# Nanobody substitutions against a Clostridium endoglucanase

The target was an endoglucanase from Clostridium, and the sequence used may represent just one domain.

Target sequence: MCIDVICAAFLHISHLDDFDISFLKEYLNIETNQIVENIITIMGASCRIQYRNIISNYLSSDNQNIVDAAEEALETLDFMVQQKER

The binding site was almost entirely helical, combining acidic side chains with hydrophobic patches. The binder was a 122-residue nanobody, numbered here sequentially along its chain, as is the target.

Starting nanobody: QVQLQESGGGLVQAGGSLRLSCAASGNLPSRNIMGWYRQAPGKEREFVAGIRRSGFAMYADSVKGRFTISRDNAKNTVYLQMNSLKPEDTAVYYCAVYILLDPRTGTPTTYWGQGTQVTVSS

Predicted complex (target, then binder):
């Protein structure tokens, strides 16, 4: 199963709480910019603070689409983590 | 410098519906999350729902399936459609705008409305 099909599946799932998505880290340095954007989006929507540092590294990317994806992912991650910690 | 004007609260019987509205004015940064919190007597304020400009919606578990958040970006207005209301939904509902000032450091700020009372009778 290709990584792009796996990313598409996760992007359509409204609840990631039961899924281990840590394997996606391995694809960040070897995939196309679109796959990287998708992985960053999934990590942001996961509401798991351990992905924050990984996502924030992409704020320095030369690709503006990746920077935009990282900013949106950090917004979602920080907002949702705050709400769950209450 | 963001001002929030809430409307739509009131008294409703259990099983009924209400629609809350909140208009934001002032210098609203383009990236923001608009949303709703509520506070029942004797309880801490709790998150209800939030929505990004893209339309991506987020909900507290207690309201999923009953409440729907939406927004009109042209009017900077957020809506909360509350269906199948229960007496435990009784609270003051607060409109809020969340802004992540610095994504790298995670520095947020939040603007609050004055609140609107929602009362659900059994």
């Amino acid at each position: 199963m290709c990584i792009d099909v796996i990313c598409a599946a996760f992007l359509h799932i409204s609840h990631l709480d039961d899924f281990d998505i840590s394997f996606l880290k391995e694809y960040l340095n070897i995939e196309t910019n679109q796959i990287v954007e998708n992985i960053i989006t999934i990590m942001g929507a996961s509401c798991r603070i351990q992905y924050r540092n990984i996502i924030s590294n992409y704020l320095s990317s030369d690709n503006q689409n990746i920077v935009d994806a990282a900013e949106e992912a950090l917004e979602t991650l920080d907002f949702m983590v705050q709400q769950k910690e209450r | 410098q963001v001002q929030l004007q809430e409307s739509g609260g009131g008294l409703v019987q259990a099983g009924g519906s209400l629609r809350l509205s909140c208009a934001a004015s002032g210098n609203l940064p383009s990236r923001n999350i608009m949303g709703w919190y509520r506070q029942a007597p004797g309880k801490e304020r709790e998150f209800v729902a939030g929505i990004r400009r893209s339309g991506f919606a987020m909900y507290a578990d207690s309201v999923k399936g009953r409440f729907t958040i939406s927004r009109d970006n042209a009017k900077n207005t957020v809506y909360l459609q509350m269906n199948s209301l229960k007496p435990e939904d009784t609270a003051v509902y607060y409109c809020a705008v969340y802004i992540l000032l610095d994504p790298r450091t995670g520095t947020p700020t939040t603007y609050w409305g004055q609140g609107t009372q929602v009362t659900v009778s059994s």

All structures and outcomes were computed rather than measured, so every statement about binding is a prediction.

In the starting model, the binder's CDR1 loop lay against target Glu71, Glu75 and Phe79, while CDR2 reached Glu72, Thr76, Phe79 and Met80. CDR3 stretched from target Phe79 to Arg52, Leu59 and Ser60, and framework residues met Phe79 and Gln83. Both chains had an arginine at position 52. Each trial made a substitution in the baseline, the best design up to that point.

## Trial 1: Gly106Trp

Replacing CDR3 Gly106 with tryptophan scored below the baseline. The glycine had only grazed target Arg52 and Asp78, and the variant could not be placed reliably on the target. The loop may have needed glycine's small size or backbone freedom.

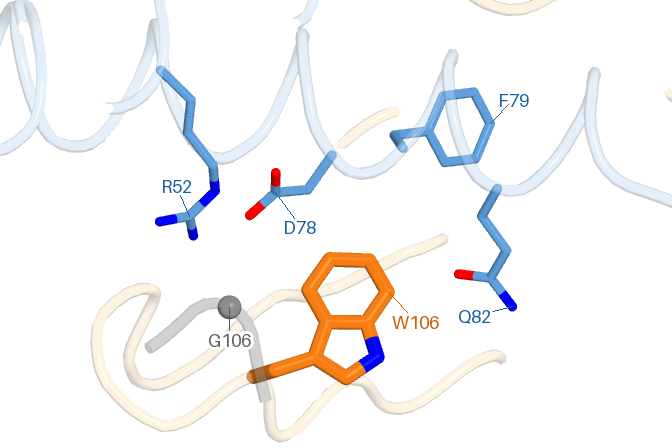
Gly106Trp near target Arg52, Asp78, Phe79 and Gln82, with the old side chain gray, the new one orange and target residues blue. Throughout, dashed lines are the polar contacts of just the one model drawn; the text follows the consensus of the predictions, so the two can differ.

## Trial 2: Pro103Leu

Leucine at CDR3 position 103 was expected to reduce affinity. Proline's backbone had hydrogen-bonded to target Arg52, whereas leucine rested against target Glu71. Binder Arg31 and Arg52 gained salt bridges to target Glu75, but binder Asn32 and Ile33 lost contact with it. Removing the rigid proline ring may have unsettled the loop.

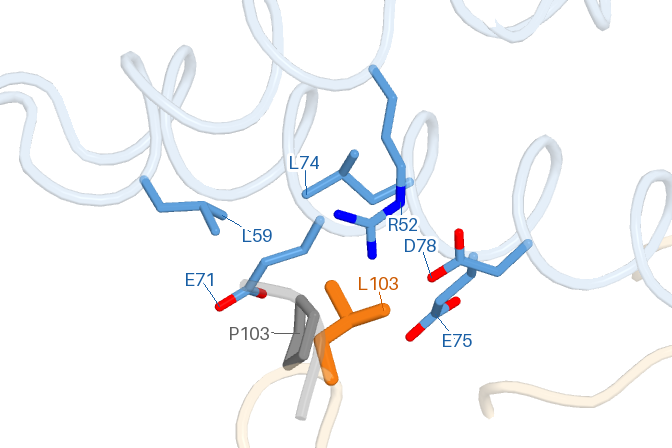
Pro103Leu beside target Arg52, Leu59, Glu71, Leu74, Glu75 and Asp78.

## Trial 3: Gly106Gln

Glutamine in place of Gly106 scored below the baseline. No dependable pose showed whether it could use glycine's neighbors, target Arg52 and Asp78. With polar and aromatic replacements both faring poorly, the difficulty may have been having a sizeable side chain here at all.

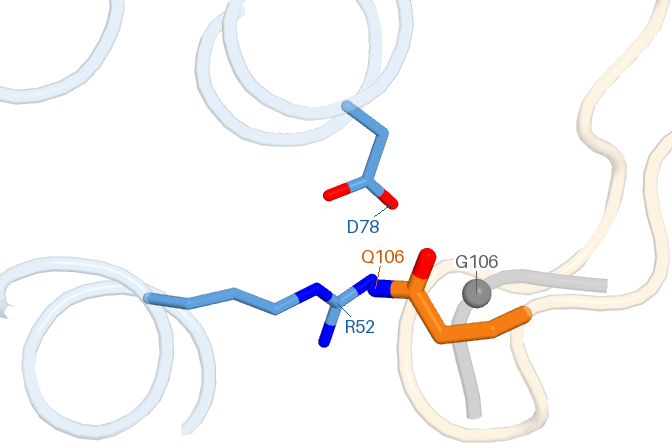
Gly106Gln laid onto the baseline pose, near target Arg52 and Asp78.

## Trial 4: Arg104Thr

The CDR3 substitution Arg104Thr scored far below the baseline. Arginine had lain against target Leu59 and hydrogen-bonded to Ser60, while its backbone bonded to target Arg52. The variant's placement was uncertain, but short, branched threonine probably lacked the reach to span these residues.

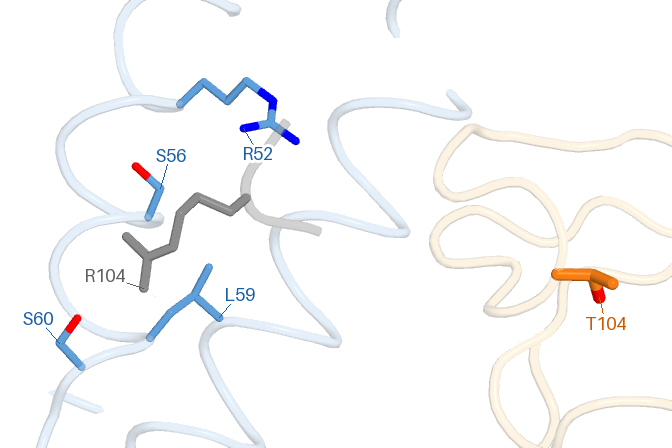
Arg104Thr laid onto the baseline pose, near target Arg52, Ser56, Leu59 and Ser60.

## Trial 5: Arg104Pro

Proline at position 104 was expected to reduce affinity sharply, and gave no trustworthy pose. It offered neither arginine's long chain for target Leu59 nor a polar tip for Ser60. Its ring may also have distorted the backbone that bonded to target Arg52.

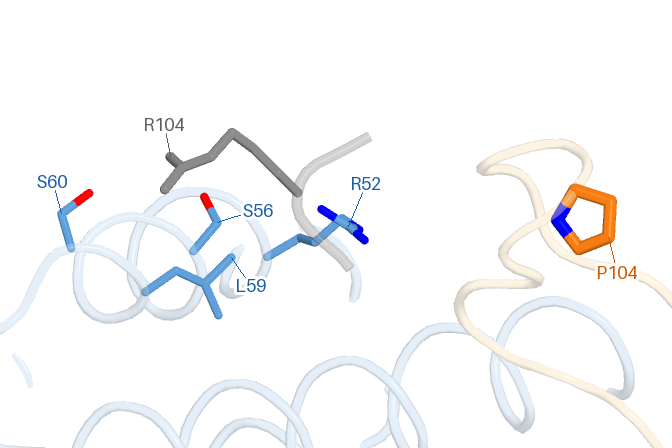
Arg104Pro laid onto the baseline pose, near target Arg52, Ser56, Leu59 and Ser60.

## Trial 6: Leu100Ile

Exchanging CDR3 Leu100 for isoleucine scored below the baseline. Leucine had touched target Leu74 and Glu75, but isoleucine kept only Glu75. Binder Asn32 and Ile33 also lost contact with Glu75, and gains elsewhere, including a hydrogen bond from binder Tyr98 to target Gln82, did not compensate. Branching closer to the backbone seemed to fit less well.

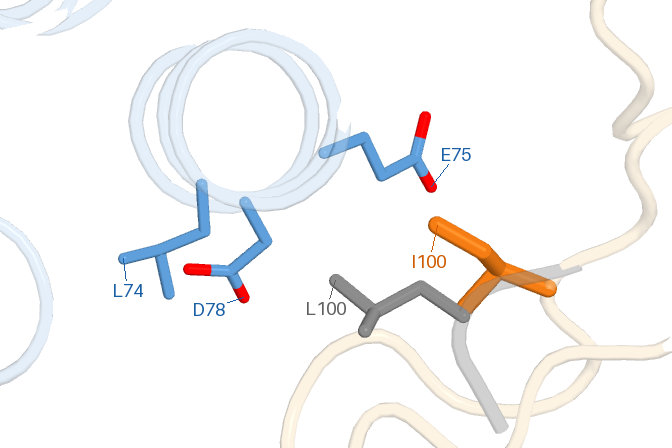
Leu100Ile beside target Leu74, Glu75 and Asp78.

## Trial 7: Tyr98Glu

Glutamate at CDR3 position 98 scored far below the baseline. Tyrosine had packed against target Phe79, and the variant had no reliable pose. Trading an aromatic ring for a negative charge near an acidic helix may have been more than this version of the interface could absorb.

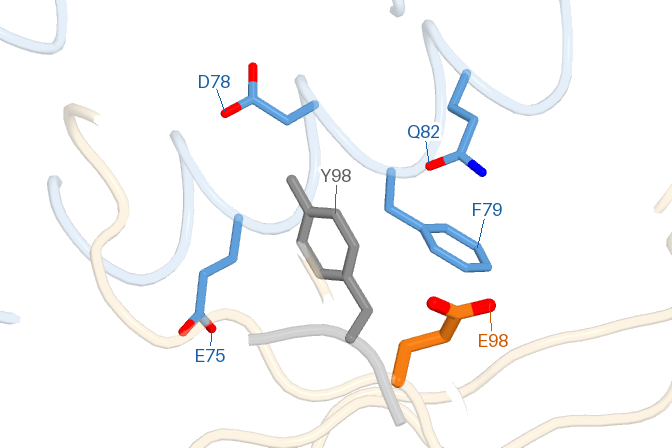
Tyr98Glu beside target Glu75, Asp78, Phe79 and Gln82.

## Trial 8: Ile33Asp

A large reduction in affinity was expected from Ile33Asp in CDR1. Isoleucine had nestled against target Glu75 and Phe79. The variant could not be positioned with confidence, but aspartate would plausibly both remove hydrophobic cover from Phe79 and repel Glu75.

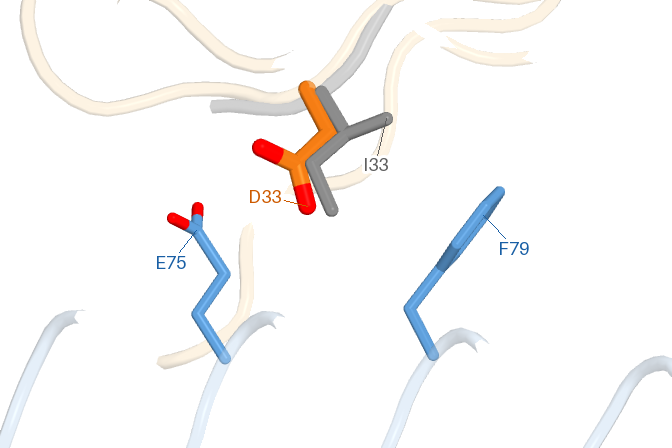
Ile33Asp laid onto the baseline pose, near target Glu75 and Phe79.

## Trial 9: Arg104Tyr

Tyrosine at position 104 scored below the baseline, though less severely than threonine or proline. Its pose remained uncertain. A large side chain with a polar tip might partly imitate arginine against target Leu59 and Ser60, while lacking its flexibility and charge.

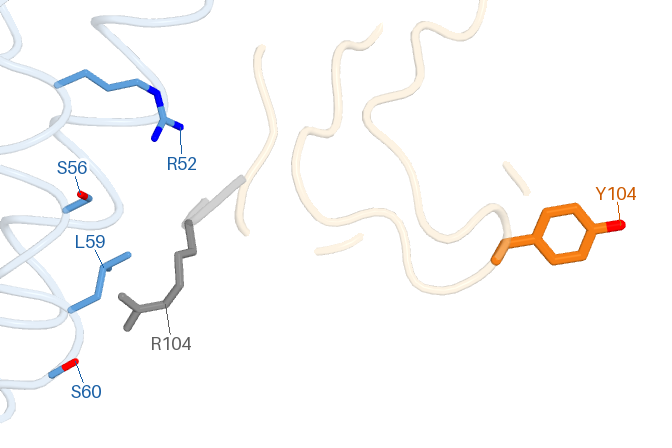
Arg104Tyr laid onto the baseline pose, near target Arg52, Ser56, Leu59 and Ser60.

## Trial 10: Arg104Glu

Reversing the charge with Arg104Glu scored far below the baseline and left no credible pose. Glutamate might seem a natural partner for nearby target Arg52, but that contact had come from the binder's backbone. Reaching target Leu59 and Ser60 probably mattered more.

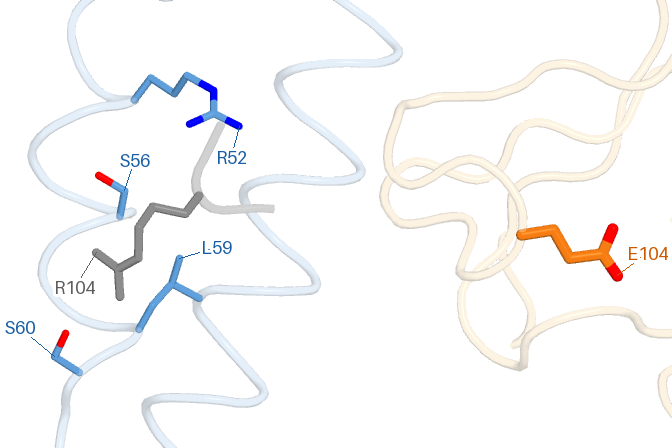
Arg104Glu laid onto the baseline pose, near target Arg52, Ser56, Leu59 and Ser60.

## Trial 11: Leu100Gly

Leu100Gly was expected to reduce affinity. Glycine had no side chain to replace leucine's packing against target Leu74 and Glu75, and the complex was not confidently modelled. Together with the isoleucine result, this suggested that the position needed to reach Leu74.

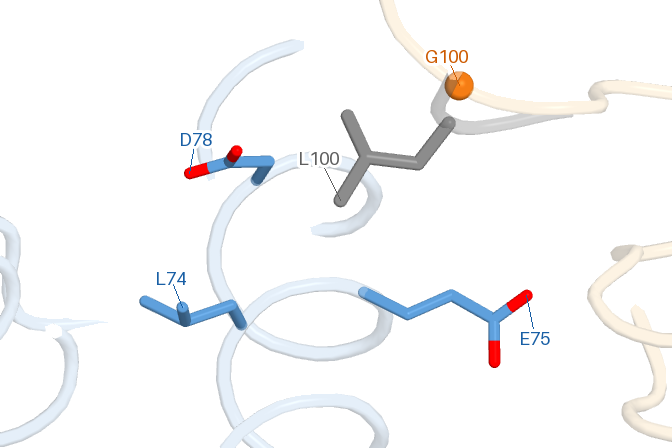
Leu100Gly laid onto the baseline pose, near target Leu74, Glu75 and Asp78.

## Trial 12: Arg52His

Histidine in place of the binder's CDR2 Arg52 scored below the baseline. Arginine had formed a salt bridge with target Glu72 and hydrogen bonds to that residue's backbone and to Thr76. Without a reliable pose the cause was unclear, though a rigid ring may have presented its polar atoms at unsuitable angles.

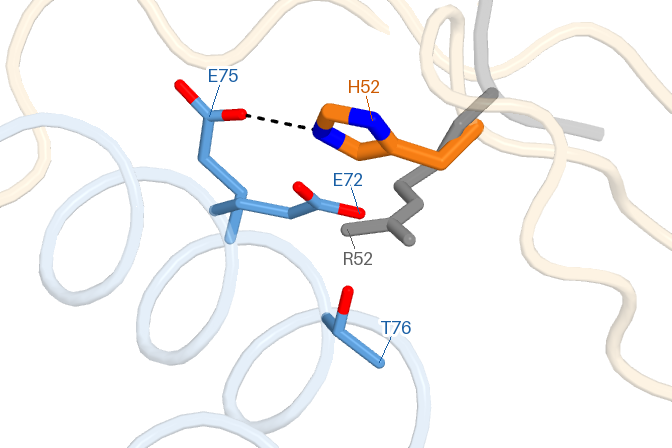
Binder Arg52His beside target Glu72, Glu75 and Thr76.

## Trial 13: Pro108Asn

Asparagine at CDR3 position 108 scored above the baseline. Both proline and asparagine merely brushed target Gln82, so the contacts did not explain the gain. A freer backbone or a more polar edge may have helped. Asn108 was carried into the new baseline.

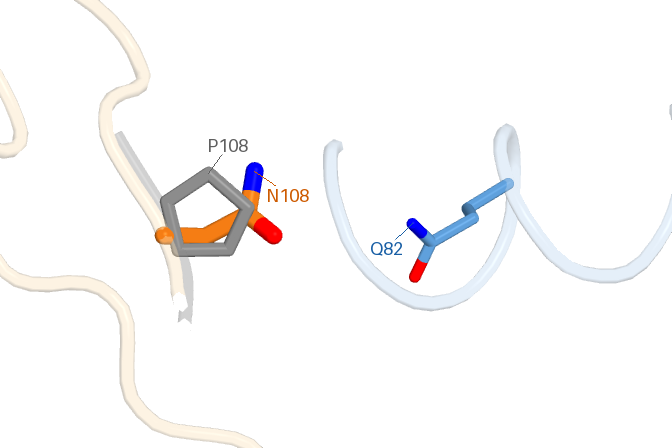
Pro108Asn near target Gln82.

## Trial 14: Pro103Lys

Pro103Lys scored far below the updated baseline. Proline had touched target Leu59 and bonded through its backbone to target Arg52, while the lysine variant had no dependable pose. As with leucine, lost rigidity was a plausible cause, perhaps compounded by a positive charge near that arginine.

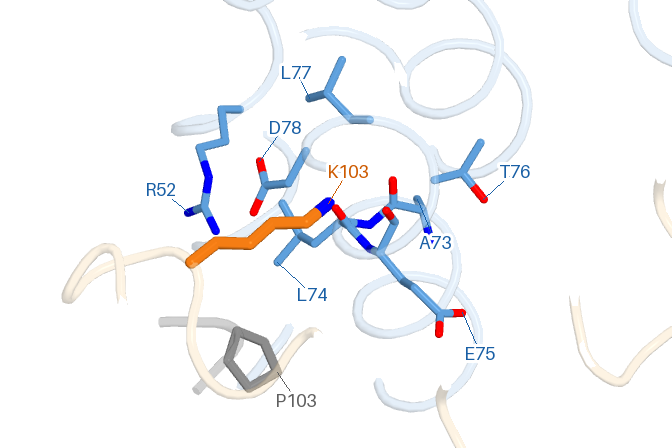
Pro103Lys laid onto the baseline pose, near target Arg52 and the stretch from Ala73 to Asp78.

## Trial 15: Leu100His

Histidine at position 100 was expected to enhance affinity. It preserved leucine's contacts with target Leu74 and Glu75, and added packing and a hydrogen bond to Asp78. Binder Pro103 also gained contact with target Glu71, although binder Asn32 lost its backbone bond to Glu75. A ring able both to pack and to donate a hydrogen bond apparently suited this partly hydrophobic, partly acidic patch. His100 joined Asn108 in the baseline.

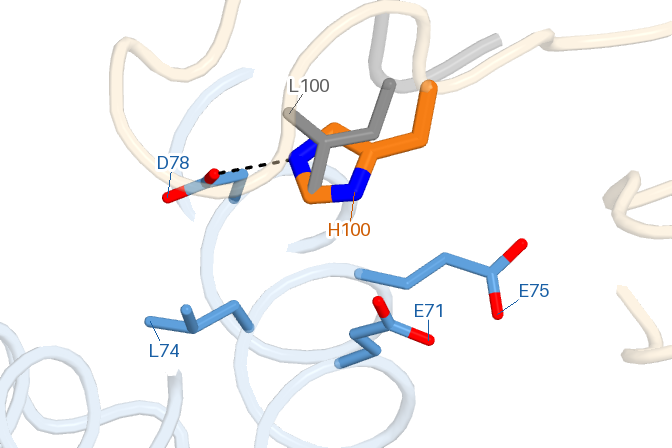
Leu100His beside target Glu71, Leu74, Glu75 and Asp78.

## Trial 16: Arg104Glu

Retested alongside His100 and Asn108, Arg104Glu again scored far below the baseline. The binder shifted, and glutamate made no lasting contact where arginine had engaged target Arg52, Leu59 and Ser60. Binder Arg31 and Arg52 gained salt bridges to target Glu75, but packing against it by binder Arg31 and Ile33 was lost. This supported the view that Arg104 anchored the loop.

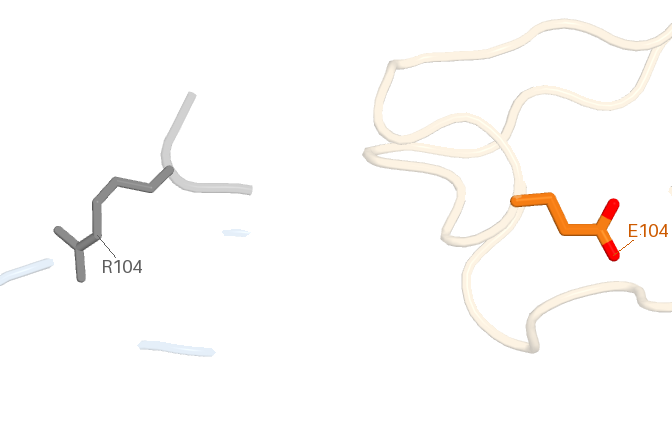
Arg104Glu with the baseline binder laid onto the variant's pose, where no target residue is close enough to be drawn.

## Trial 17: Arg52Asn

Asparagine at binder position 52 scored above the baseline. It gave up arginine's salt bridge and hydrogen bond with target Glu72, but packed against that residue and kept a hydrogen bond to Thr76. Binder Arg31 gained packing on target Glu71 and Glu72 and a salt bridge to Glu75. Meanwhile, binder Phe47 lost contact with target Met80, and binder Asn108 lost a hydrogen bond it had acquired to target Gln82.

Positive charge was therefore dispensable here. The compact amide may have fitted where histidine's ring did not, though the two were tested on different baselines. Asn52 was carried forward.

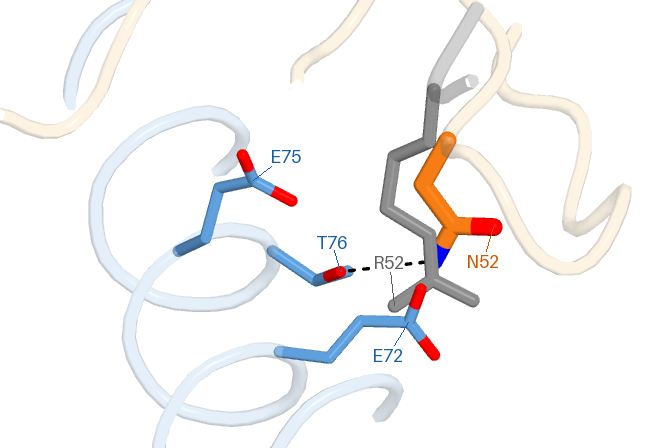
Binder Arg52Asn beside target Glu72, Glu75 and Thr76.

## Trial 18: Asn108Pro

Restoring proline at position 108 was expected to reduce affinity. Asparagine had only skimmed target Gln82, and proline made no persistent contact. Binder Pro103 gained target Leu74, but binder His100 lost its packing on Leu74 and Glu75. Binder Asn32 also lost its backbone bond to Glu75, which had returned in the baseline. Position 108 thus seemed to act indirectly, through the loop's shape, and Asn108 stayed.

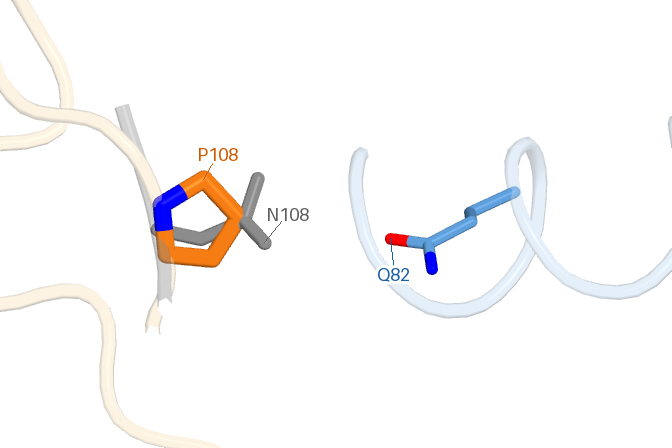
Asn108Pro near target Gln82.

## Trial 19: Tyr98Glu

This time Tyr98Glu scored about level with the baseline and was not adopted. Tyrosine had touched target Glu75 and Phe79, while glutamate kept only Phe79. Binder Phe56 gained contact with target Met80, and binder His100 lost packing on target Asp78. The contrast with trial 7 suggested that the intervening substitutions had together made the interface less dependent on tyrosine.

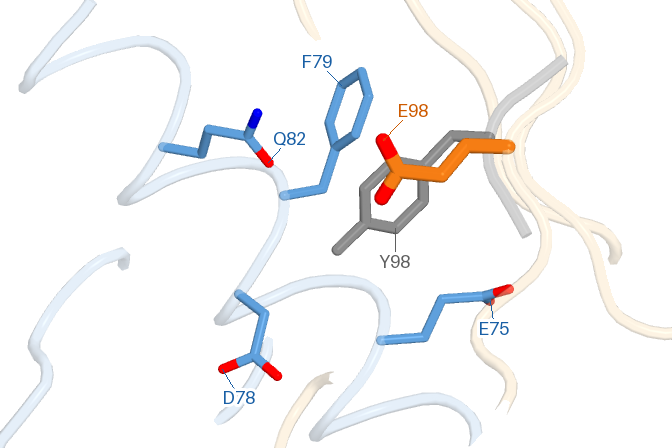
Tyr98Glu beside target Glu75, Asp78, Phe79 and Gln82.

## What the target wants from a binder

The best design came from trial 17 and combined Arg52Asn, Leu100His and Pro108Asn. It scored far above the starting nanobody and had a confidently predicted interface.

Final nanobody: QVQLQESGGGLVQAGGSLRLSCAASGNLPSRNIMGWYRQAPGKEREFVAGINRSGFAMYADSVKGRFTISRDNAKNTVYLQMNSLKPEDTAVYYCAVYIHLDPRTGTNTTYWGQGTQVTVSS

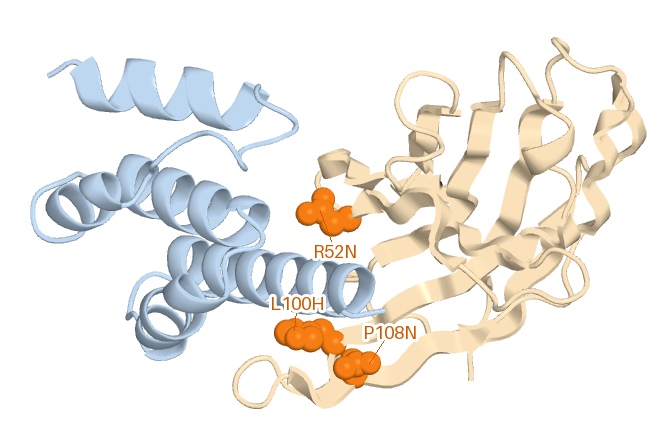
The final complex, with the target pale blue, the binder pale orange and side chains that differ from the start as orange spheres.

The predictions favored hydrophobic cover for target Phe79, supplied by binder Ile33, Phe47, Met58 and Tyr98. Around the target's acidic residues they favored well-placed polar partners: a ring at binder position 100 that packed on Leu74 and bonded to Asp78, and a small amide at position 52 that bonded to Thr76. Binder Arg31 formed salt bridges with target Glu71 and Glu75, Ser54 bonded to Glu72, and Tyr37 bonded to Gln83, although these binder positions were never varied.

In CDR3, the predictions favored rigid Pro103 and long, basic Arg104 against target Arg52, Leu59 and Ser60, supported by glycine at 106 and asparagine over proline at 108. They disfavored every tested replacement at binder positions 103, 104 and 106, along with isoleucine or glycine at 100, histidine at 52 and aspartate at 33. Glutamate at 98 was tolerated only in the improved design, and even there offered no predicted advantage.